Biochemist: The target is a SnoaL-like domain-containing protein, with this sequence: MGTATGSAFDTETLRRGVEGRTPETLLSLYADDAQMRVVDHNSRPSHPTVLRGRDRIAEMLDDVYSRDMTHHLEDCVVQGDRAAFSESCTYADGVRVLSESMITLRDGKIVEQTMIQAWDE

The starting design is a 65-residue minibinder: SSEVEATREALAAAREMLRFWERAAREHPEKESYKNNVEAFKEFEEHFEEELEEAEEEEARERAS

Here is the predicted structure of the unmutated complex.
Amino acid sequence: MGTATGSAFDTETLRRGVEGRTPETLLSLYADDAQMRVVDHNSRPSHPTVLRGRDRIAEMLDDVYSRDMTHHLEDCVVQGDRAAFSESCTYADGVRVLSESMITLRDGKIVEQTMIQAWDE
Amino acid sequence: SSEVEATREALAAAREMLRFWERAAREHPEKESYKNNVEAFKEFEEHFEEELEEAEEEEARERAS
């Protein structure tokens, strides 16, 4: 049985994928034509990474969730076809990352996501 | 320039996210973490405003040279 479809965003699948470090679970939340833009707060915002399509997003998720760090879903708020969520990550050496995402939904799947990241030095 | 445009897009995204979290915090005042997100996005907004100003100044220098 797949994740919820239609009007509701499946926040339980989001938490499972983030905190269980399972990129395939997270990928199930994305539409085939999804687009993600990643802006790193600690570097120049004029050079964002743009990932077009599920395959490119899958590559990024595989890279991120293969790293030796822990992930926690701090907050997720859904308002209609928009949602926002916060994820905190801690590398084994103690470096922390805060990731803040805004998403746009179509039939309960992510079609656009903007992620802003900040690194704790 | 593409640098100025990308920075404008980042600033617009931060402002949209700030408004979203401000609304969420008003609707759920018991959620302290929502207020922390509001503060985080105020800092992002300030940072991107500074970056945009710098990018615009760099563009102006390049046109003048």

Where does it sit?

Structural biologist: Its two helices lie across the target's strands, covering hydrophobic V77, A84, M102 and I116, beside polar D75, Q79, R82 and E100. They also reach the target loop carrying R44, P45 and S46. All structures and binding outcomes here are computed predictions, with no assay behind them.

Biochemist: Each round makes replacements in the current lead, initially the starting binder. What do T7Q and E16W do in helix 1?

Structural biologist: Together they are expected to reduce affinity. T7 only grazes the target loop, while E16 forms a salt bridge with target R82. Tryptophan cannot supply that charge, a plausible cost, but the variant has no reliable placement and neither replacement is isolated.

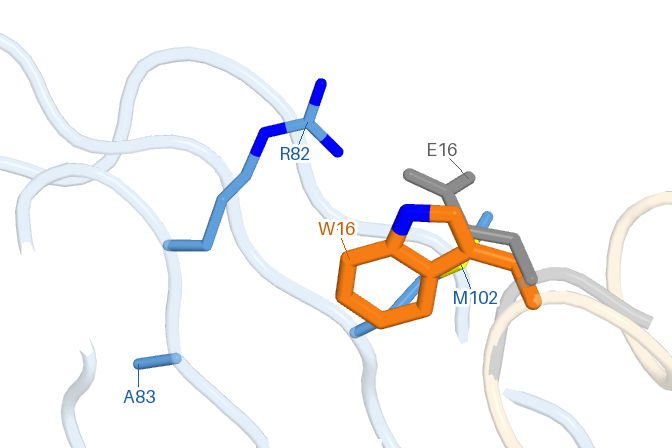
E16W is shown with target R82, A83 and M102, with the old side chain gray, the new one orange and target residues blue. These views use one predicted model apiece and draw its polar contacts as dashes; the discussion ignores those that don't recur across predictions.

Biochemist: What about E27D, further along that helix?

Structural biologist: Predicted affinity is about unchanged, and the current lead stays. E27 hydrogen-bonds to target Q79, which the shorter aspartate scarcely reaches. Binder N37 also loses its hydrogen bond to target S86, so neither bond seems decisive.

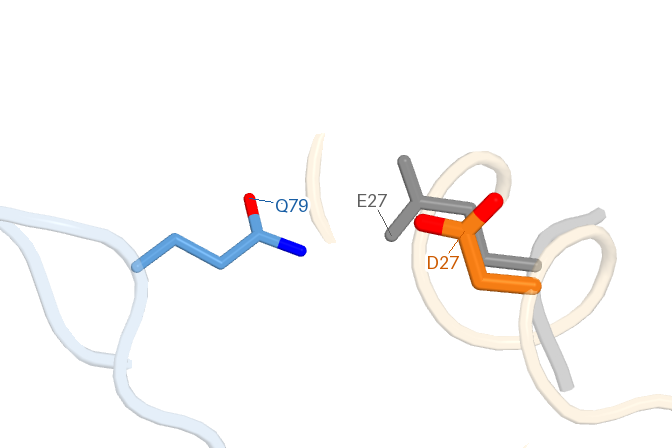
E27D is shown with target Q79.

Biochemist: And F20T, also in helix 1?

Structural biologist: That is expected to reduce affinity. F20 rests against target V77, Q79, A83, A84 and M102, whereas threonine retains only M102. The bond from binder N37 to target S86 also disappears. A small side chain probably leaves this largely hydrophobic patch poorly covered.

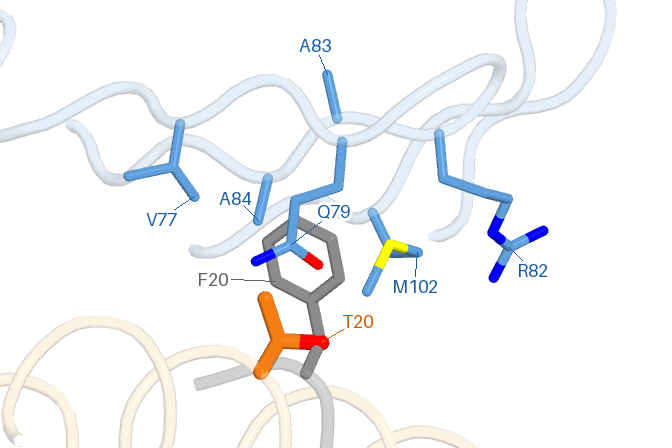
F20T is shown with target V77, Q79, A83, A84 and M102.

Biochemist: How does T7S fare with E27M?

Structural biologist: Affinity is expected to stay much the same, so neither is kept. Serine gives up T7's faint contact with target P45 and S46, and methionine merely brushes target Q79. Again, the E27 hydrogen bond looks dispensable.

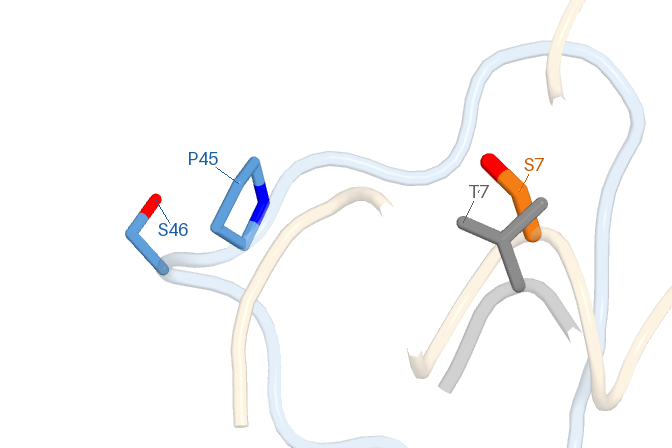
T7S is shown with target P45 and S46.

Biochemist: What happens with R23P in helix 1 and F44L in helix 2?

Structural biologist: The pair is expected to reduce affinity sharply. R23 hardly meets target Q79, while F44 lies against target H41, I116 and A118. No dependable complex emerges for the variant. Proline may disrupt the helix and leucine may cover less surface, but their effects cannot be separated.

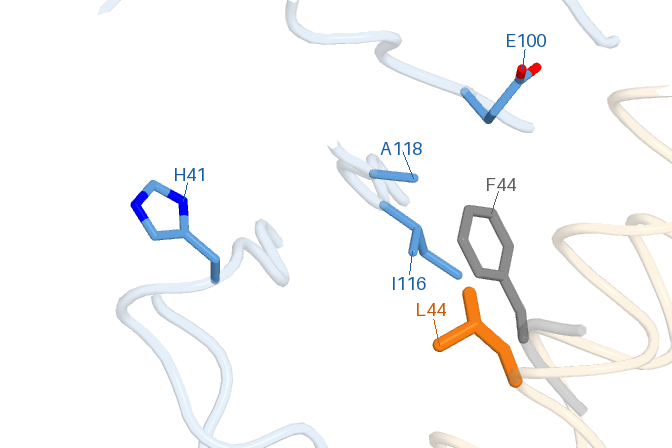
F44L is shown with target H41, E100, I116 and A118.

Biochemist: What does F20S do?

Structural biologist: It is expected to reduce affinity greatly, and the binder's placement becomes uncertain. Serine lacks even threonine's methyl group, so it probably replaces still less of the ring's packing around target A84 and M102.

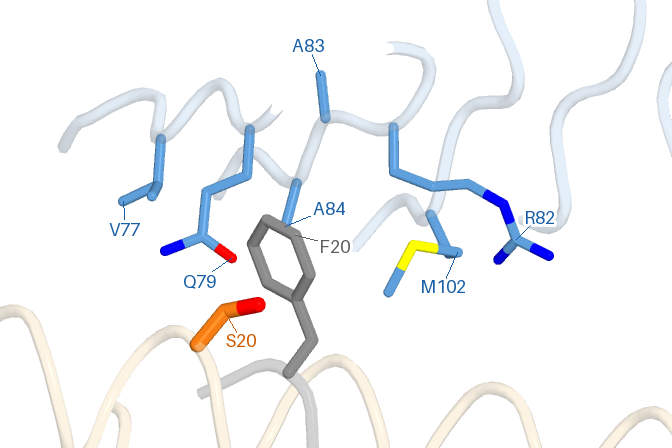
F20S is shown with target V77, Q79, A83, A84 and M102.

Biochemist: And next door, W21Y?

Structural biologist: Reduced affinity is expected. W21 spans target D75, V77 and A84, but tyrosine keeps only A84. The breadth of tryptophan's fused rings appears to matter more than simply being aromatic.

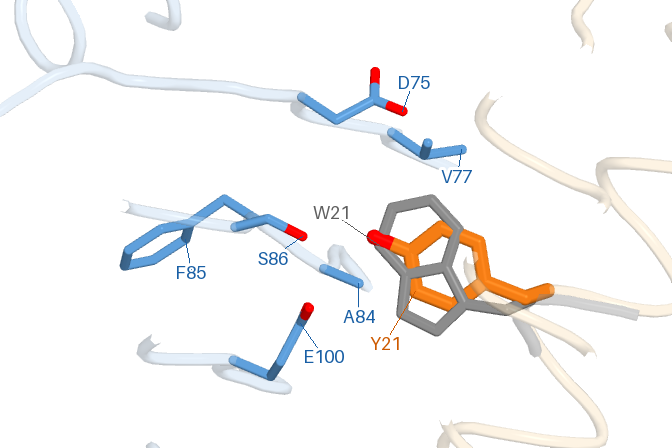
W21Y is shown with target D75, V77, A84 and neighbouring residues.

Biochemist: How about A14F, midway along helix 1?

Structural biologist: This replacement is expected to reduce affinity. A14 lightly touches target I116, and the variant cannot be positioned with confidence. There may be too little room for a ring.

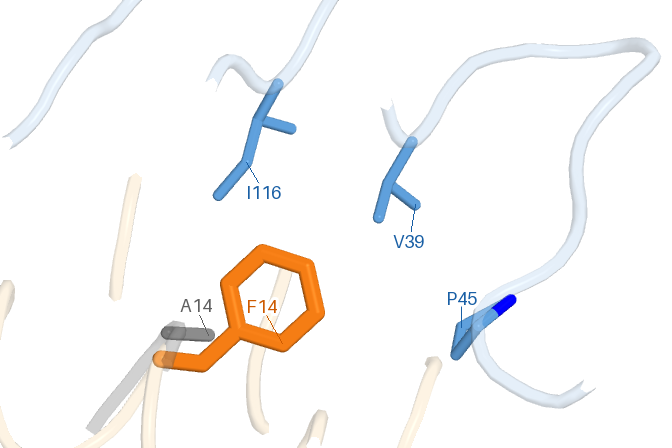
A14F is shown with target V39, P45 and I116.

Biochemist: What comes of W21V together with Y34V in helix 2?

Structural biologist: They are expected to reduce affinity. Both original rings lie on target D75 and V77. The new contacts are uncertain, but valines probably reach less far, and they generally suit helices less well. Either replacement could be responsible.

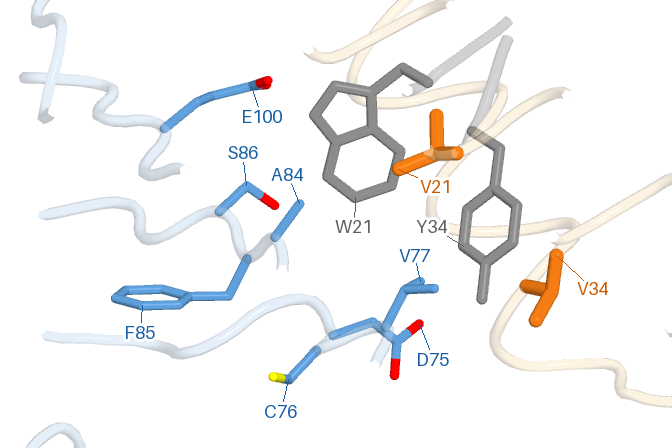
W21V and Y34V are shown with target D75, V77, A84 and neighbouring residues.

Biochemist: And A24L in helix 1?

Structural biologist: It too is expected to reduce affinity. A24 just reaches target V77 and Q79, and leucine yields no trustworthy arrangement. As at binder position 14, sparse contact need not mean spare room, though crowding is only an inference.

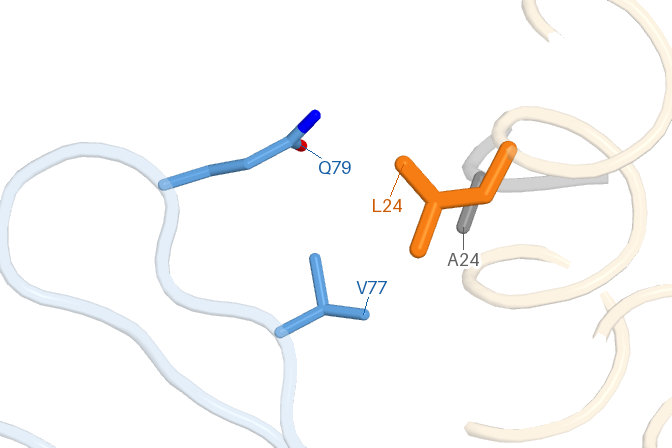
A24L is shown with target V77 and Q79.

Biochemist: What about W21F with N37R in helix 2?

Structural biologist: The expectation is reduced affinity, so the starting design remains the current lead. Phenylalanine offers less surface than W21 for target D75, V77 and A84, and arginine is much longer than N37, which hydrogen-bonds to target S86. Without a reliable structure or separate replacements, the cause stays open.

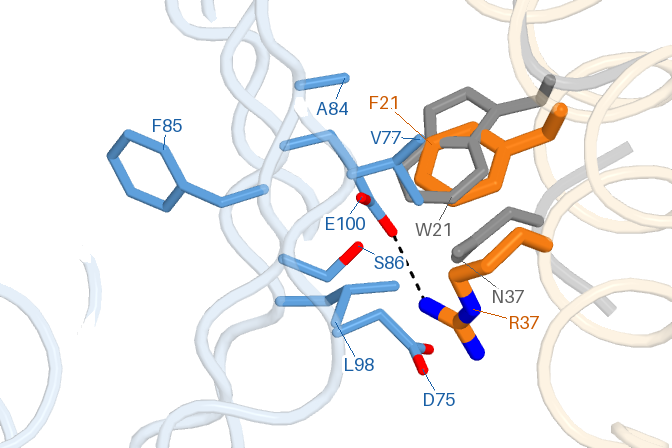
W21F and N37R are shown with target D75, V77, A84, S86 and neighbouring residues.

Biochemist: What does A10T do in helix 1?

Structural biologist: It is expected to enhance affinity and enters the current lead. A10 only skims target R37, V39 and P45. Threonine packs against P45 and hydrogen-bonds to that residue's backbone and to target R37, so a compact side chain with a hydroxyl seems to suit this spot.

Elsewhere, binder E3 gains packing and a hydrogen bond with target H47. Binder N37 loses its bond to target S86, while binder F44 loses its packing on target H41 and binder H47 its bond to that residue's backbone.

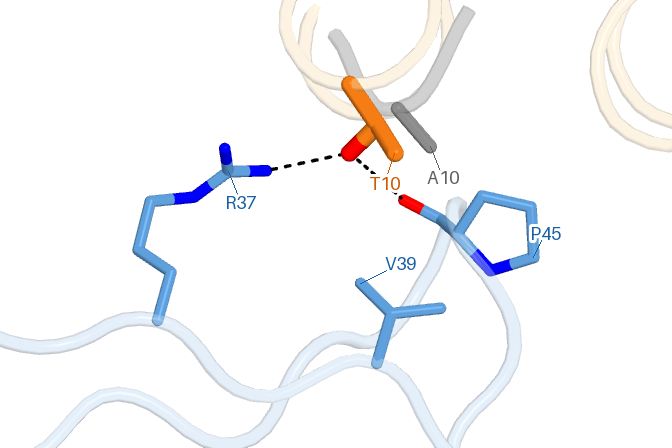
A10T is shown with target R37, V39 and P45.

Biochemist: With T10 in place, how do A13Y and F44N fare?

Structural biologist: They are expected to reduce affinity. A13 barely reaches target T114, whereas tyrosine lies against it and target R37. Asparagine trades F44's packing on target I116 and A118 for packing and a backbone hydrogen bond at target W119. Binder H47 and F48 also pick up W119, and binder T10 meets target V39. Lost hydrophobic cover may outweigh these additions, though neither replacement is isolated.

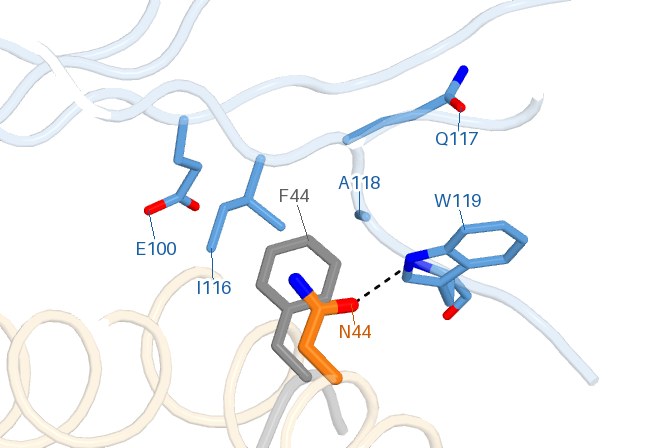
F44N is shown with target I116, Q117, A118 and W119.

Biochemist: And F20Y?

Structural biologist: A large reduction in affinity is expected. In the current lead, F20 covers target V77, Q79, A83 and A84, while the tyrosine variant has no credible placement. Its extra hydroxyl may lack either room or a hydrogen-bond partner.

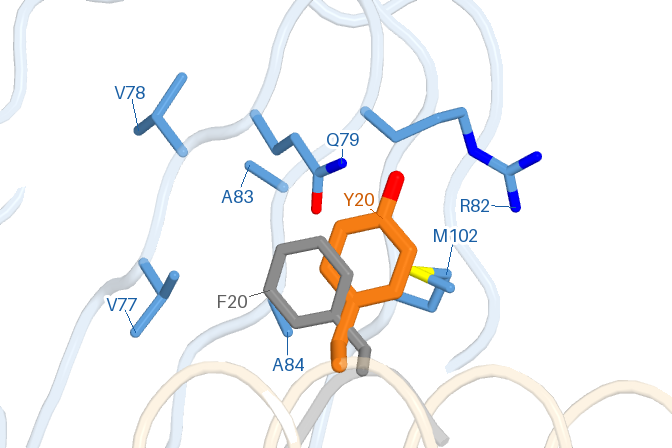
F20Y is shown with target V77, Q79, A83, A84 and neighbouring residues.

Biochemist: What about F20N?

Structural biologist: That is also expected to reduce affinity severely. Its contacts cannot be assigned confidently, but a short polar amide is probably a poor substitute for a ring over target V77 and A84.

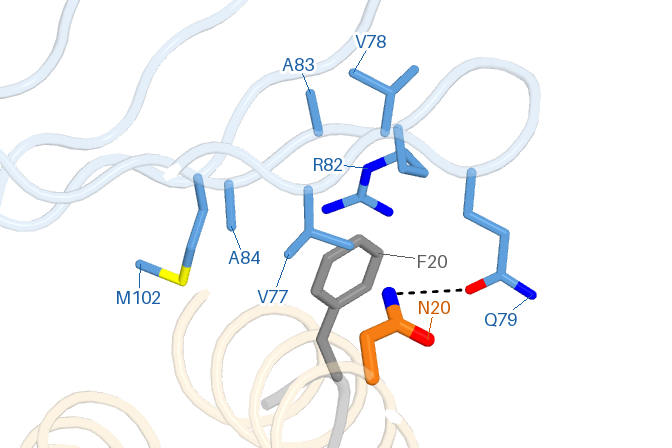
F20N is shown with target V77, Q79, A83, A84 and neighbouring residues.

Biochemist: How does H47M fare in helix 2?

Structural biologist: It is expected to enhance affinity, and joins A10T in the current lead. Neither the histidine it replaces nor the methionine keeps a stable contact with the target, so the contacts do not explain the gain.

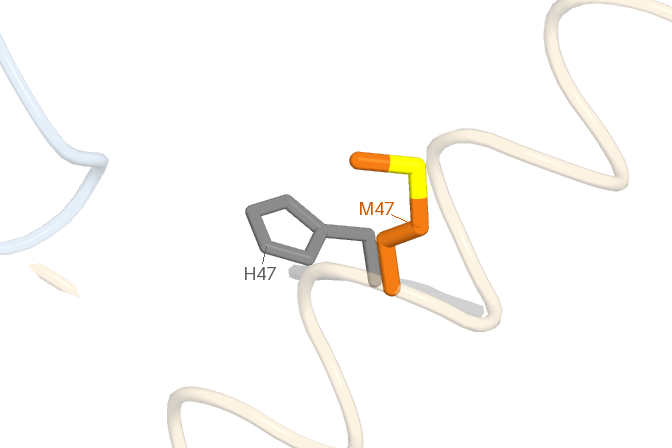
H47M is shown with no target residue near enough to draw.

Biochemist: And R23Y?

Structural biologist: This one is expected to reduce affinity. Tyrosine settles against target Q79, which arginine only grazes, and binder N37 regains its bond to target S86. Binder E16, however, loses its packing on target M102. That loss might contribute, but the contacts give no clear explanation.

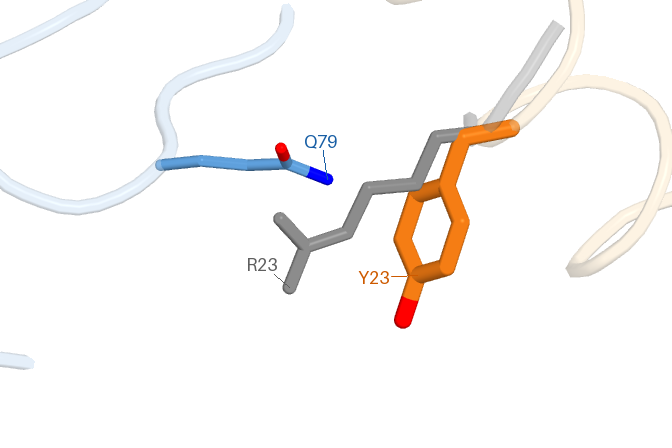
R23Y is shown with target Q79.

Biochemist: What happens when F20Y comes with E27T?

Structural biologist: The combination is expected to reduce affinity greatly, with no reliable binding geometry. In the current lead, F20 covers its usual patch plus target R82, while E27 scarcely touches target Q79. Since F20Y alone fares similarly in the earlier round, it is the likelier cause.

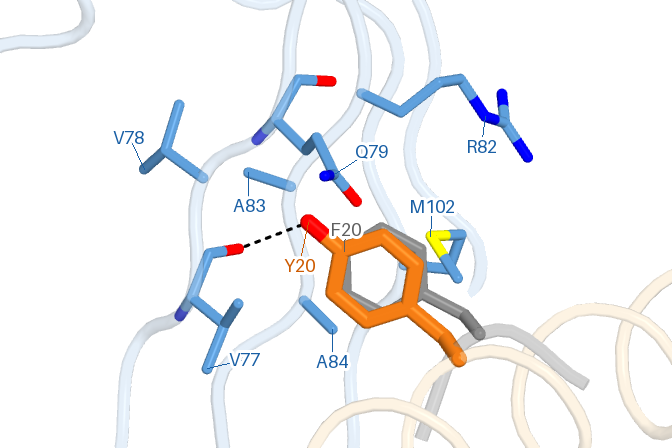
F20Y is shown with target V77, Q79, R82, A83, A84 and M102.

Biochemist: What about H28N in the binder's loop with F41L in helix 2?

Structural biologist: Together they are expected to enhance affinity, and both are kept. Neither residue at position 28 holds a target contact, and leucine lies against target E100 just as phenylalanine does. Binder M17 gains packing on target T114, while binder N37 bonds to target S86 and packs against E100. The smaller leucine may let its neighbours settle, but the credit belongs to the pair.

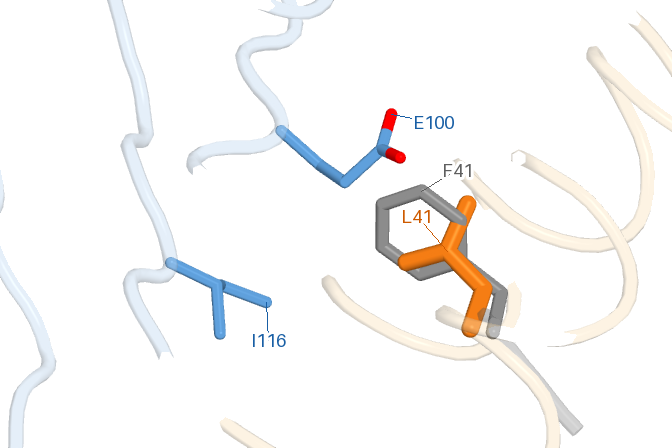
F41L is shown with target E100 and I116.

Biochemist: Which design is best overall?

Structural biologist: The one carrying A10T, H28N, F41L and H47M. Its modelled interface is confident, and the replacements together are expected to enhance affinity greatly over the start. Its sequence is: SSEVEATRETLAAAREMLRFWERAARENPEKESYKNNVEALKEFEEMFEEELEEAEEEEARERAS

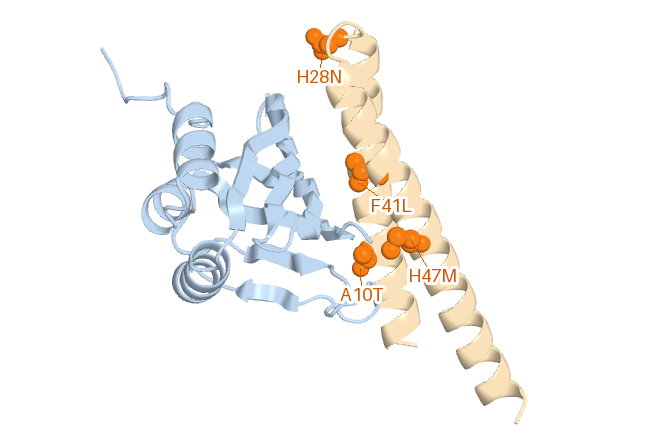
The whole final complex is shown with the target pale blue, the binder pale orange and side chains that differ from the start as orange spheres.

Biochemist: So what does this target want from a binder?

Structural biologist: The predictions favor a hydrophobic centre over the target's strands. Phenylalanine at binder position 20 covers target V77, A84 and M102, with tryptophan at 21 beside it. Binder M17 reaches target M102 and I116, Y34 meets target D75 and V77, and F44 and F48 cover target I116 and its surroundings, though no round isolates these residues.

Around that centre, they favor threonine at binder position 10, bonded to the backbone of target P45; its bond to target R37 does not persist in the final model. That model also has salt bridges from binder E16 and E51 to target R82 and R44 respectively, and hydrogen bonds from binder S33 to target D75 and from binder N37 to target D75 and S86. Binder M47 and the N28 and L41 pair are favored for less obvious reasons, while position 27 appears tolerant.

The predictions disfavor small or polar residues, even tyrosine, at binder position 20, smaller side chains at 21, bulky ones at 14 and 24, and tyrosine at 23. Pairs that remove binder E16 or F44 also fare poorly, and added contacts alone do not ensure higher predicted affinity.